A glutamine on a helical face of PatD, the heterocyst frequency control protein from Oscillatoriales, sat in the middle of the site, hydrogen-bonded to both a side chain and the backbone of the starting nanobody. All structures and binding outcomes here were computed from modelled interfaces, not measured.

Target: MLTKEFHKAIAQFRQSLEKLQKTMVSDQSDVNQMTEAFGEVQTVFESRIMQLCDSDSQLQLQSYITETHKQMRLLGLDLRFLKASRHSATTRERLASMRDRISILIGYSTVVLDKTID

Starting nanobody: QLQLVESGGGLVQAGGSLRLSCTASGSTFAMGWFRQGPGKEREFVAVILISSGNTYYVDSVKGRFTISRDNAKNTLYLQMNSLKSEDTAVYYCAAKKDVSFDYGYWGKGTRVTVSS

Computed backbone of the complex, before any changes:
């Protein structure tokens, strides 16, 4: 079970992921906007979510944090490669992969948040 | 190779203030402060995103600490007010050059001791 503090932190993180997701709606997405939104996602994760591991953390919460951290690193690499892309087809494929990864991250957070309702 | 140099640590009485500085030798995507107290793991304190200027703090320092940056001097600041004994730690400046990496660049640290 999550405390109210943990629930707020995970909800804030999911909200930042949703903001990032909105920057990627079309193939004409602005990479600068994506980069700034991703920076916010990283910072919320570091300042709110990683803080949840300091005490006697629950195994489920630790699994969520570990897997989310892994996906965050992969998403950062995706964005770096997207910024270096020179072909529209490659850019489109990377955007699609990044959208899928963001959806996975939102799903992780949603599952954990649903468990804290009661 | 990005280098980070901290300064401004020292001994201060509880309730007092200190300002830490960190000068970066090159451009950064994000800069922040971390701290490690005696017998504790390193913890996040504050960060600023360079492009937007957005700031984030650990809850224990909100309202007391202010992170800021002078872009012209490439210098990060941490204004620490209303210091408490639990703020005693080595404070590290850290930076990211790119979204694809964790904080990969760290200063040597500057010691802050808050006496009661």
């Amino acid at each position: 079970m999550l405390t109210k503090e943990f629930h707020k932190a995970i909800a804030q993180f999911r909200q930042s992921l949703e903001k990032l997701q909105k920057t990627m709606v079309s193939d004409q997405s602005d990479v600068n906007q994506m980069t700034e939104a991703f920076g916010e996602v990283q910072t919320v994760f570091e300042s709110r979510i990683m803080q949840l591991c300091d005490s006697d953390s629950q195994l489920q919460l630790q699994s969520y944090i570990t897997e989310t951290h892994k996906q965050m690193r992969l998403l950062g690499l995706d964005l770096r490669f997207l910024k270096a892309s020179r072909h529209s087809a490659t850019t489109r494929e990377r955007l699609a992969s990044m959208r899928d990864r963001i959806s996975i991250l939102i799903g992780y957070s949603t599952v954990v948040l649903d468990k804290t309702i009661d | 190779q990005l280098q980070l140099v901290e300064s401004g640590g020292g001994l201060v009485q509880a309730g007092g203030s200190l300002r830490l500085s960190c000068t970066a030798s090159g451009s950064t995507f994000a800069m922040g402060w971390f701290r490690q107290g005696p017998g504790k793991e390193r913890e996040f304190v504050a960060v600023i995103l360079i492009s937007s200027g957005n700031t984030y703090y650990v809850d224990s320092v909100k309202g007391r600490f202010t992170i800021s940056r002078d872009n012209a001097k490439n210098t990060l600041y941490l204004q620490m007010n209303s210091l408490k004994s639990e703020d005693t730690a080595v404070y590290y400046c850290a930076a990211k050059k790119d979204v694809s990496f964790d904080y990969g660049y760290w200063g040597k640290g500057t010691r802050v001791t808050v006496s009661s």

Numbering runs sequentially along each chain, without an antibody scheme. That glutamine, target Gln42, bonded to binder Lys96 and the backbone of binder Val99, whose side chain lay against target Phe38 and Leu79. Binder Lys96, Asp98 and Asp102 formed salt bridges with target Glu46, Arg80 and Arg73, respectively. Binder Phe29, Phe44, Val47, Leu49, Ser52 and Tyr56 lined the target stretch from Thr35 to Ser47.

## Design 1: L49V

With L49V, the binder was predicted to hold the target less firmly. Leu49 had rested on target Glu36 and Gly39, but the shorter valine variant gave no reliable pose, leaving its contacts unknown. The starting nanobody remained the working design.

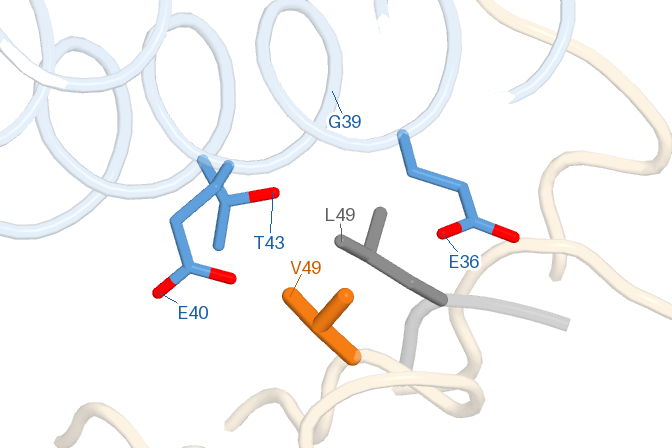
L49V near target Glu36, Gly39, Glu40 and Thr43, with the old side chain gray, the new one orange and target residues blue. Each close-up shows one of several predicted models, with close polar atoms joined by dashes; the text counts only contacts that most of the models share.

## Design 2: A30V

After A30V, the modelled binder bound more readily. Neither alanine nor valine made steady contact with the target. Elsewhere, binder Ser51 replaced Ser52 against target Glu36, without the hydrogen bond, and binder Asp98 lost its salt bridge to target Arg80. These changes did not explain the gain, though the branched valine may have adjusted the loop's shape. A30V was carried forward.

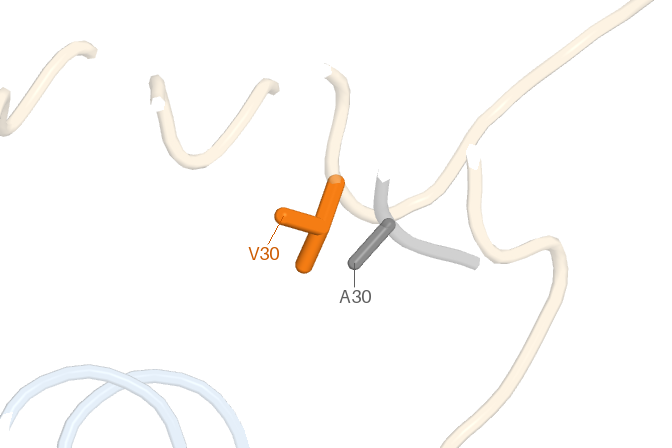
A30V, with no target residue close enough to be drawn.

## Design 3: Y56I and F101Q

Together, Y56I and F101Q weakened the predicted interaction. Tyr56 had lain on target Thr43 and Val44, whereas isoleucine met Glu40 and Thr43. Phe101 had covered target Gln42, Phe45, His69 and Met72, and glutamine found no steady partner. Losing either ring could have been responsible, and neither swap was kept.

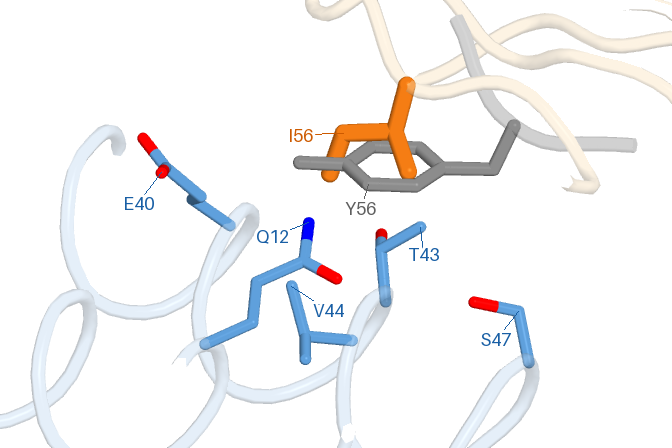
Y56I among target Gln12, Glu40, Thr43, Val44 and Ser47.

## Design 4: L49W and N54F

Predicted affinity after L49W and N54F was greatly reduced. In the working design, Leu49 sat against target Gly39, Glu40 and Thr43, while Asn54 only grazed Glu40. The variant could not be placed with confidence. Two large rings may have crowded this acidic stretch of helix, and both were dropped.

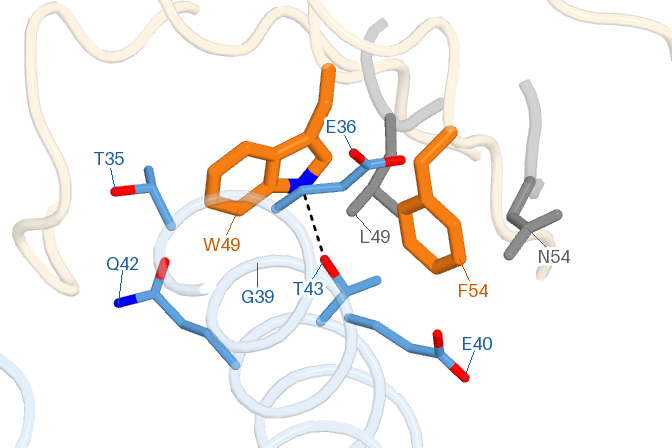
L49W and N54F beside target Glu36, Gly39, Glu40 and Thr43.

## Design 5: V30S and F101W

Bearing V30S and F101W, the binder was expected to bind less strongly. Position 30 still had no steady target contact. Trp101 kept phenylalanine's contacts with target Gln42, Phe45 and Met72 and traded His69 for Arg73. With that packing largely intact, removal of the helpful Val30 was a plausible cause, although this pair did not isolate it. Both swaps were discarded.

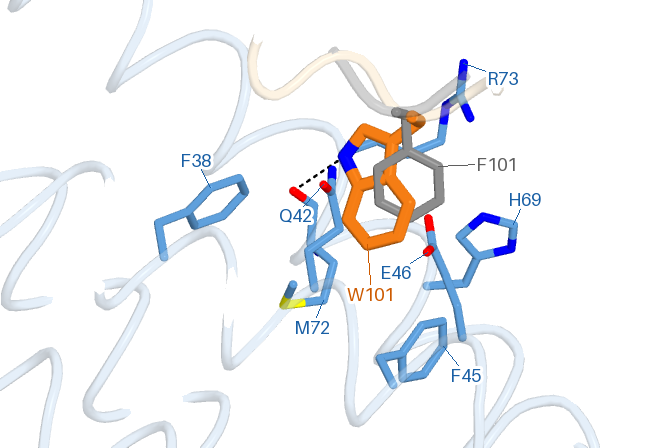
F101W near target Gln42, Phe45, His69, Met72 and Arg73.

## Design 6: F29Y and L49F

With F29Y and L49F, the modelled binder held the target less firmly. Tyr29 kept target Thr35 but lost Gly39, and Phe49 met target Glu36, Gly39 and Glu40, giving up leucine's contact with Thr43. Binder Ser52 regained its hydrogen bond to Glu36. Extra bulk around the target glycine may have spoiled a close fit, and the working design stood.

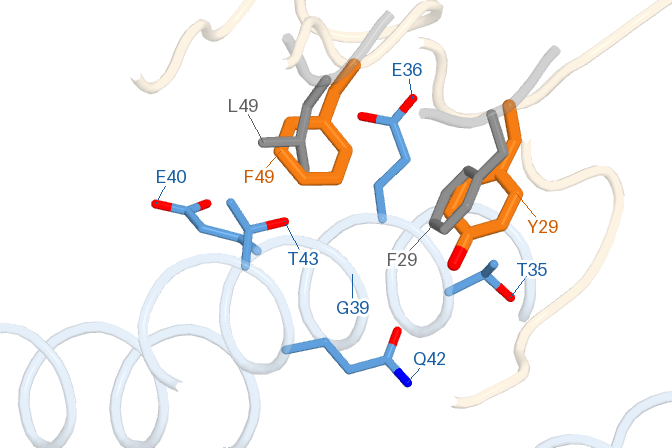
L49F and F29Y along target Thr35, Glu36, Gly39, Glu40 and Thr43.

## Design 7: V99M

After V99M, the binder was predicted to bind less readily. Methionine retained valine's packing against target Phe38 and Leu79 and the backbone hydrogen bond to Gln42, but touched Thr35 instead of Arg80. A compact, branched side chain perhaps suited this hydrophobic patch better than a long, flexible one. Val99 stayed.

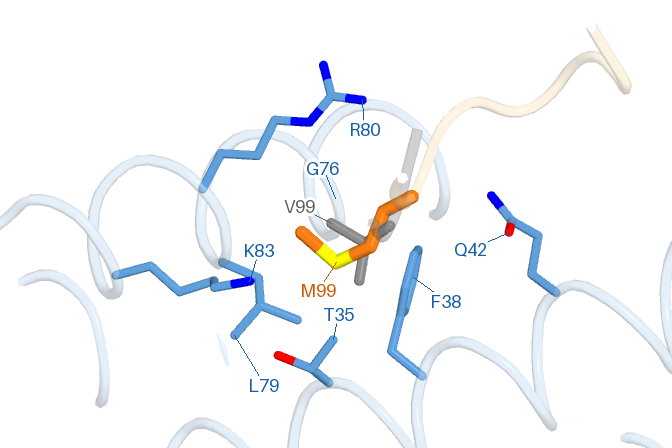
V99M among target Thr35, Phe38, Gln42, Leu79 and Arg80.

## Design 8: S51P

S51P left the computed interaction about where it was. Proline leaned on target Glu36 as serine had, suggesting that this contact did not need a hydroxyl and could tolerate a stiffer backbone. The swap was not adopted.

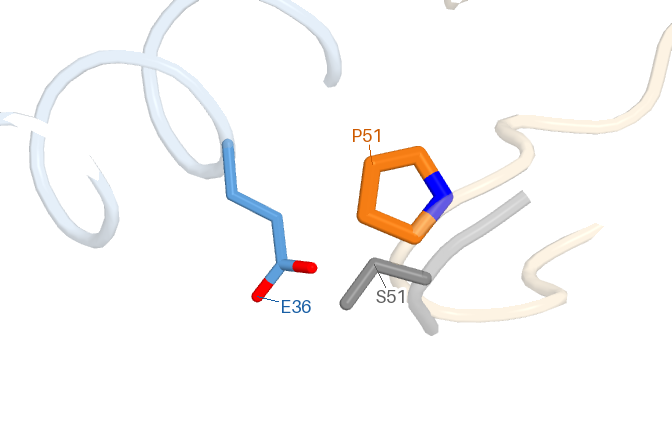
S51P next to target Glu36.

## Design 9: S100Q

Predicted affinity after S100Q was essentially unchanged. Both residues hydrogen-bonded to target Gln42 through the backbone, which probably made the side chain less important. Binder Asp102 regained its salt bridge to target Arg73, and binder Ser52 replaced Ser51 on target Glu36, with no net benefit. Ser100 was retained.

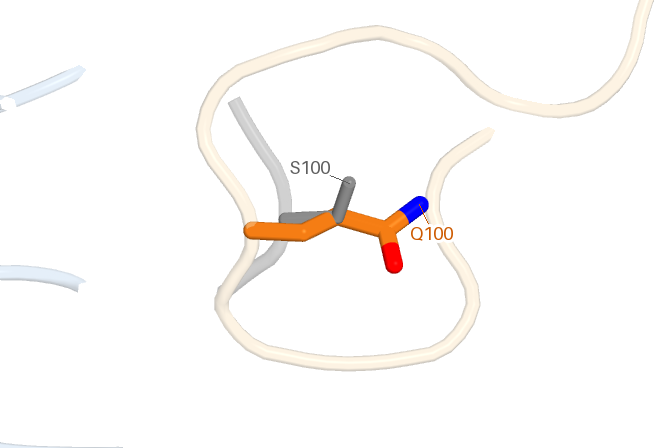
S100Q, with no target residue near enough to appear.

## Design 10: F29H and F101T

Bearing F29H and F101T, the binder bound with about the same predicted strength. His29 lost phenylalanine's contacts with target Thr35 and Gly39. Thr101 gave up target Gln42, Phe45, His69 and Met72 and only brushed Glu46 and Arg80. Binder Lys96 and Ser100 also lost their hydrogen bonds to Gln42, while binder Val99 picked up Gly39. The contacts did not explain why so many losses cost so little. Neither swap was kept.

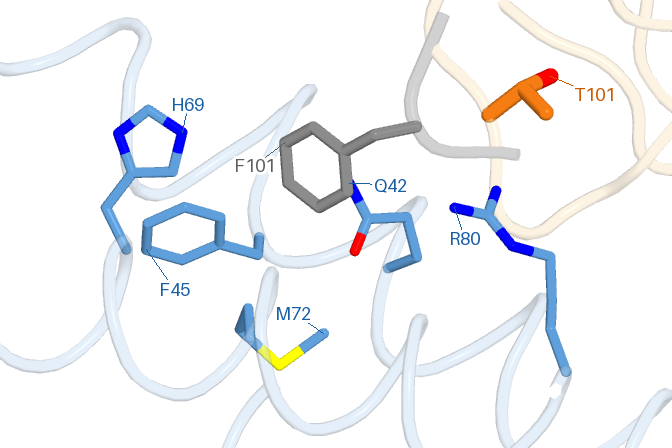
F101T near target Gln42, Phe45, His69, Met72 and Arg80.

## Design 11: F101L

With F101L, the modelled binder held the target about as firmly. Leucine kept target Gln42 and Met72, lost Phe45 and His69, and added Arg73. A smaller hydrophobic side chain apparently served as well, but Phe101 remained in the working design.

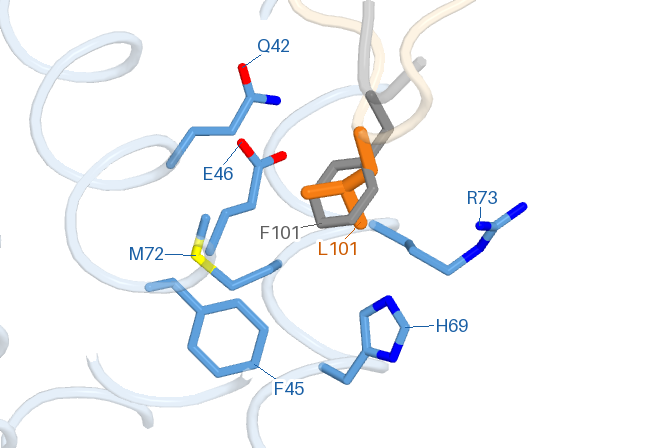
F101L beside target Gln42, Phe45, His69, Met72 and Arg73.

## Design 12: L49V and Y103W

After L49V and Y103W, the binder was expected to bind more readily. Val49 kept target Thr43 but released Gly39 and Glu40, and Trp103 only skimmed target Glu46, as tyrosine had. Meanwhile, binder Ser52 gained a hydrogen bond to Glu40 and binder Asn54 settled against it.

The smaller valine may have let that polar loop approach the glutamate. However, L49V alone had hurt the starting nanobody, so any benefit from it presumably depended on Val30 or Trp103. Both swaps entered the working design.

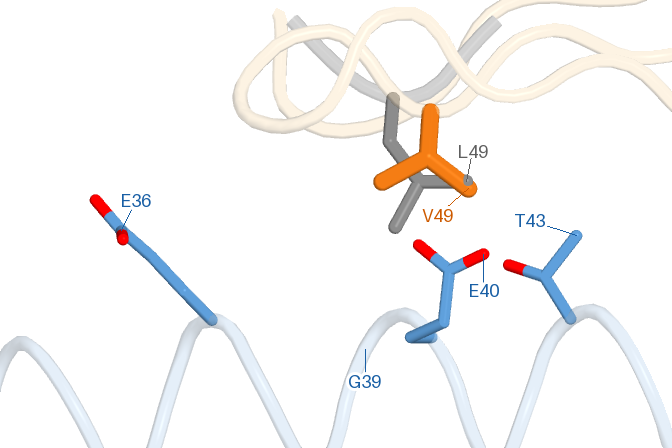
L49V facing target Glu36, Gly39, Glu40 and Thr43.

## Design 13: V49S and F101N

Together, V49S and F101N sharply weakened the predicted interaction. Val49 had touched target Thr43, and Phe101 had lain on target Gln42, Met72 and Arg73. No trustworthy pose emerged for the variant. Making both positions polar may have removed too much hydrophobic packing at once. The pair was dropped.

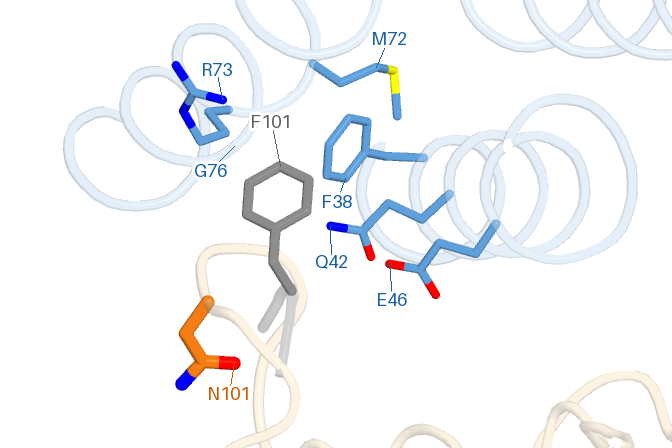
F101N near target Phe38, Gln42, Glu46, Met72 and Arg73.

## Design 14: N54R

Computed affinity after N54R fell steeply. Asn54 had both pressed against target Glu40 and hydrogen-bonded to it, and the arginine variant had no dependable placement. Although arginine can pair with glutamate, its length may have been a poor fit where a short amide already reached. Asn54 stayed.

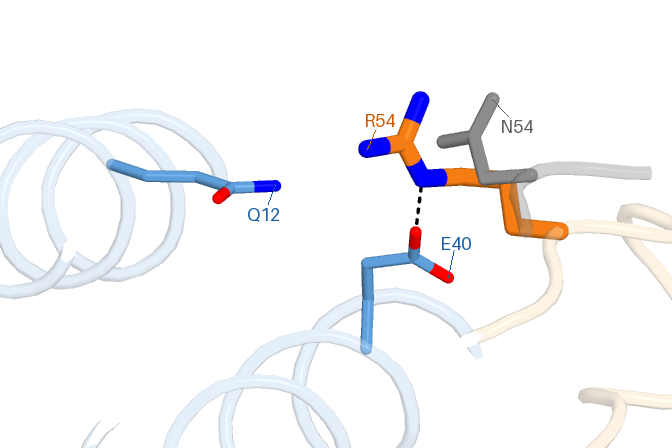
N54R with target Gln12 and Glu40.

## Design 15: V99M

Bearing V99M, the updated binder was predicted to bind far less strongly. Val99 had rested on target Phe38 and Leu79 with its backbone bonded to Gln42, and this time the methionine variant yielded no convincing pose. A loss in two backgrounds supported the inference that this patch preferred a compact side chain. The swap was rejected.

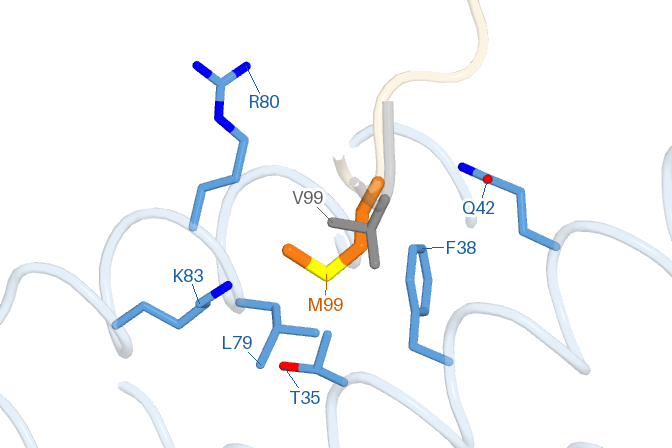
V99M beside target Phe38, Gln42, Leu79 and Arg80.

## Design 16: F101W

With F101W alone, the modelled binder held the target more firmly. Tryptophan kept phenylalanine's contacts with target Gln42, Met72 and Arg73 and added Phe45 and Glu46, while binder Phe29 gained target Glu36. The broader indole probably covered this partly hydrophobic surface more fully. That pointed to V30S as the liability in design 5, although positions 49 and 103 had also changed since then. F101W was kept.

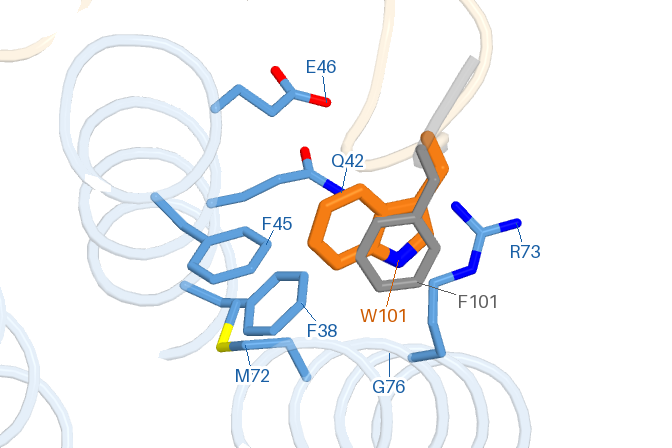
F101W among target Gln42, Phe45, Glu46, Met72 and Arg73.

## The final design

Design 16 was the best overall, carrying A30V, L49V, F101W and Y103W. Its predicted binding was far better than that of the starting nanobody, and its interface was modelled with moderate confidence.

Final nanobody: QLQLVESGGGLVQAGGSLRLSCTASGSTFVMGWFRQGPGKEREFVAVIVISSGNTYYVDSVKGRFTISRDNAKNTLYLQMNSLKSEDTAVYYCAAKKDVSWDWGYWGKGTRVTVSS

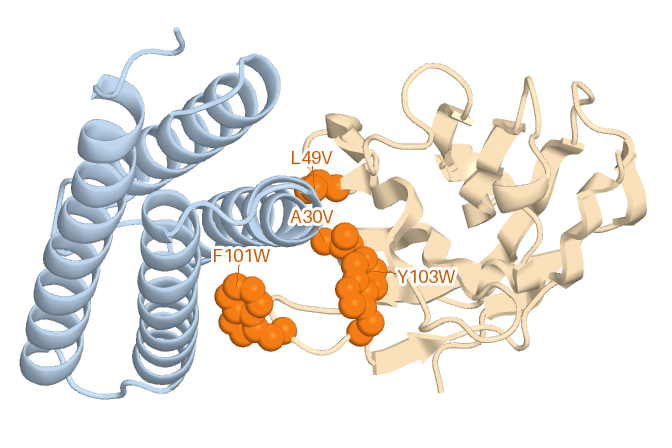
The whole final complex, with the target pale blue, the binder pale orange and side chains that differ from the start as orange spheres.

## What this target wants

Around target Gln42, the predictions favored a compact valine at binder position 99, set against target Phe38 and Leu79, and a broad tryptophan at 101, spanning target Phe45, Met72 and Arg73. A ring at 101 was not essential, since leucine was tolerated, as was threonine alongside F29H. Binder Lys96 tied target Gln42 and Glu46 together but was never varied.

Near target Glu40, the favored arrangement was a small hydrophobic Val49 on the binder, with hydrogen bonds from Ser52, Asn54 and Tyr56. Binder Val30 helped without steady contact, while Val49 and Trp103 earned their place only as a pair.

The predictions argued against methionine at 99 and arginine at 54. They also disfavored aromatics or serine at 49 and polar amides at 101, though each of those was tried only alongside another swap.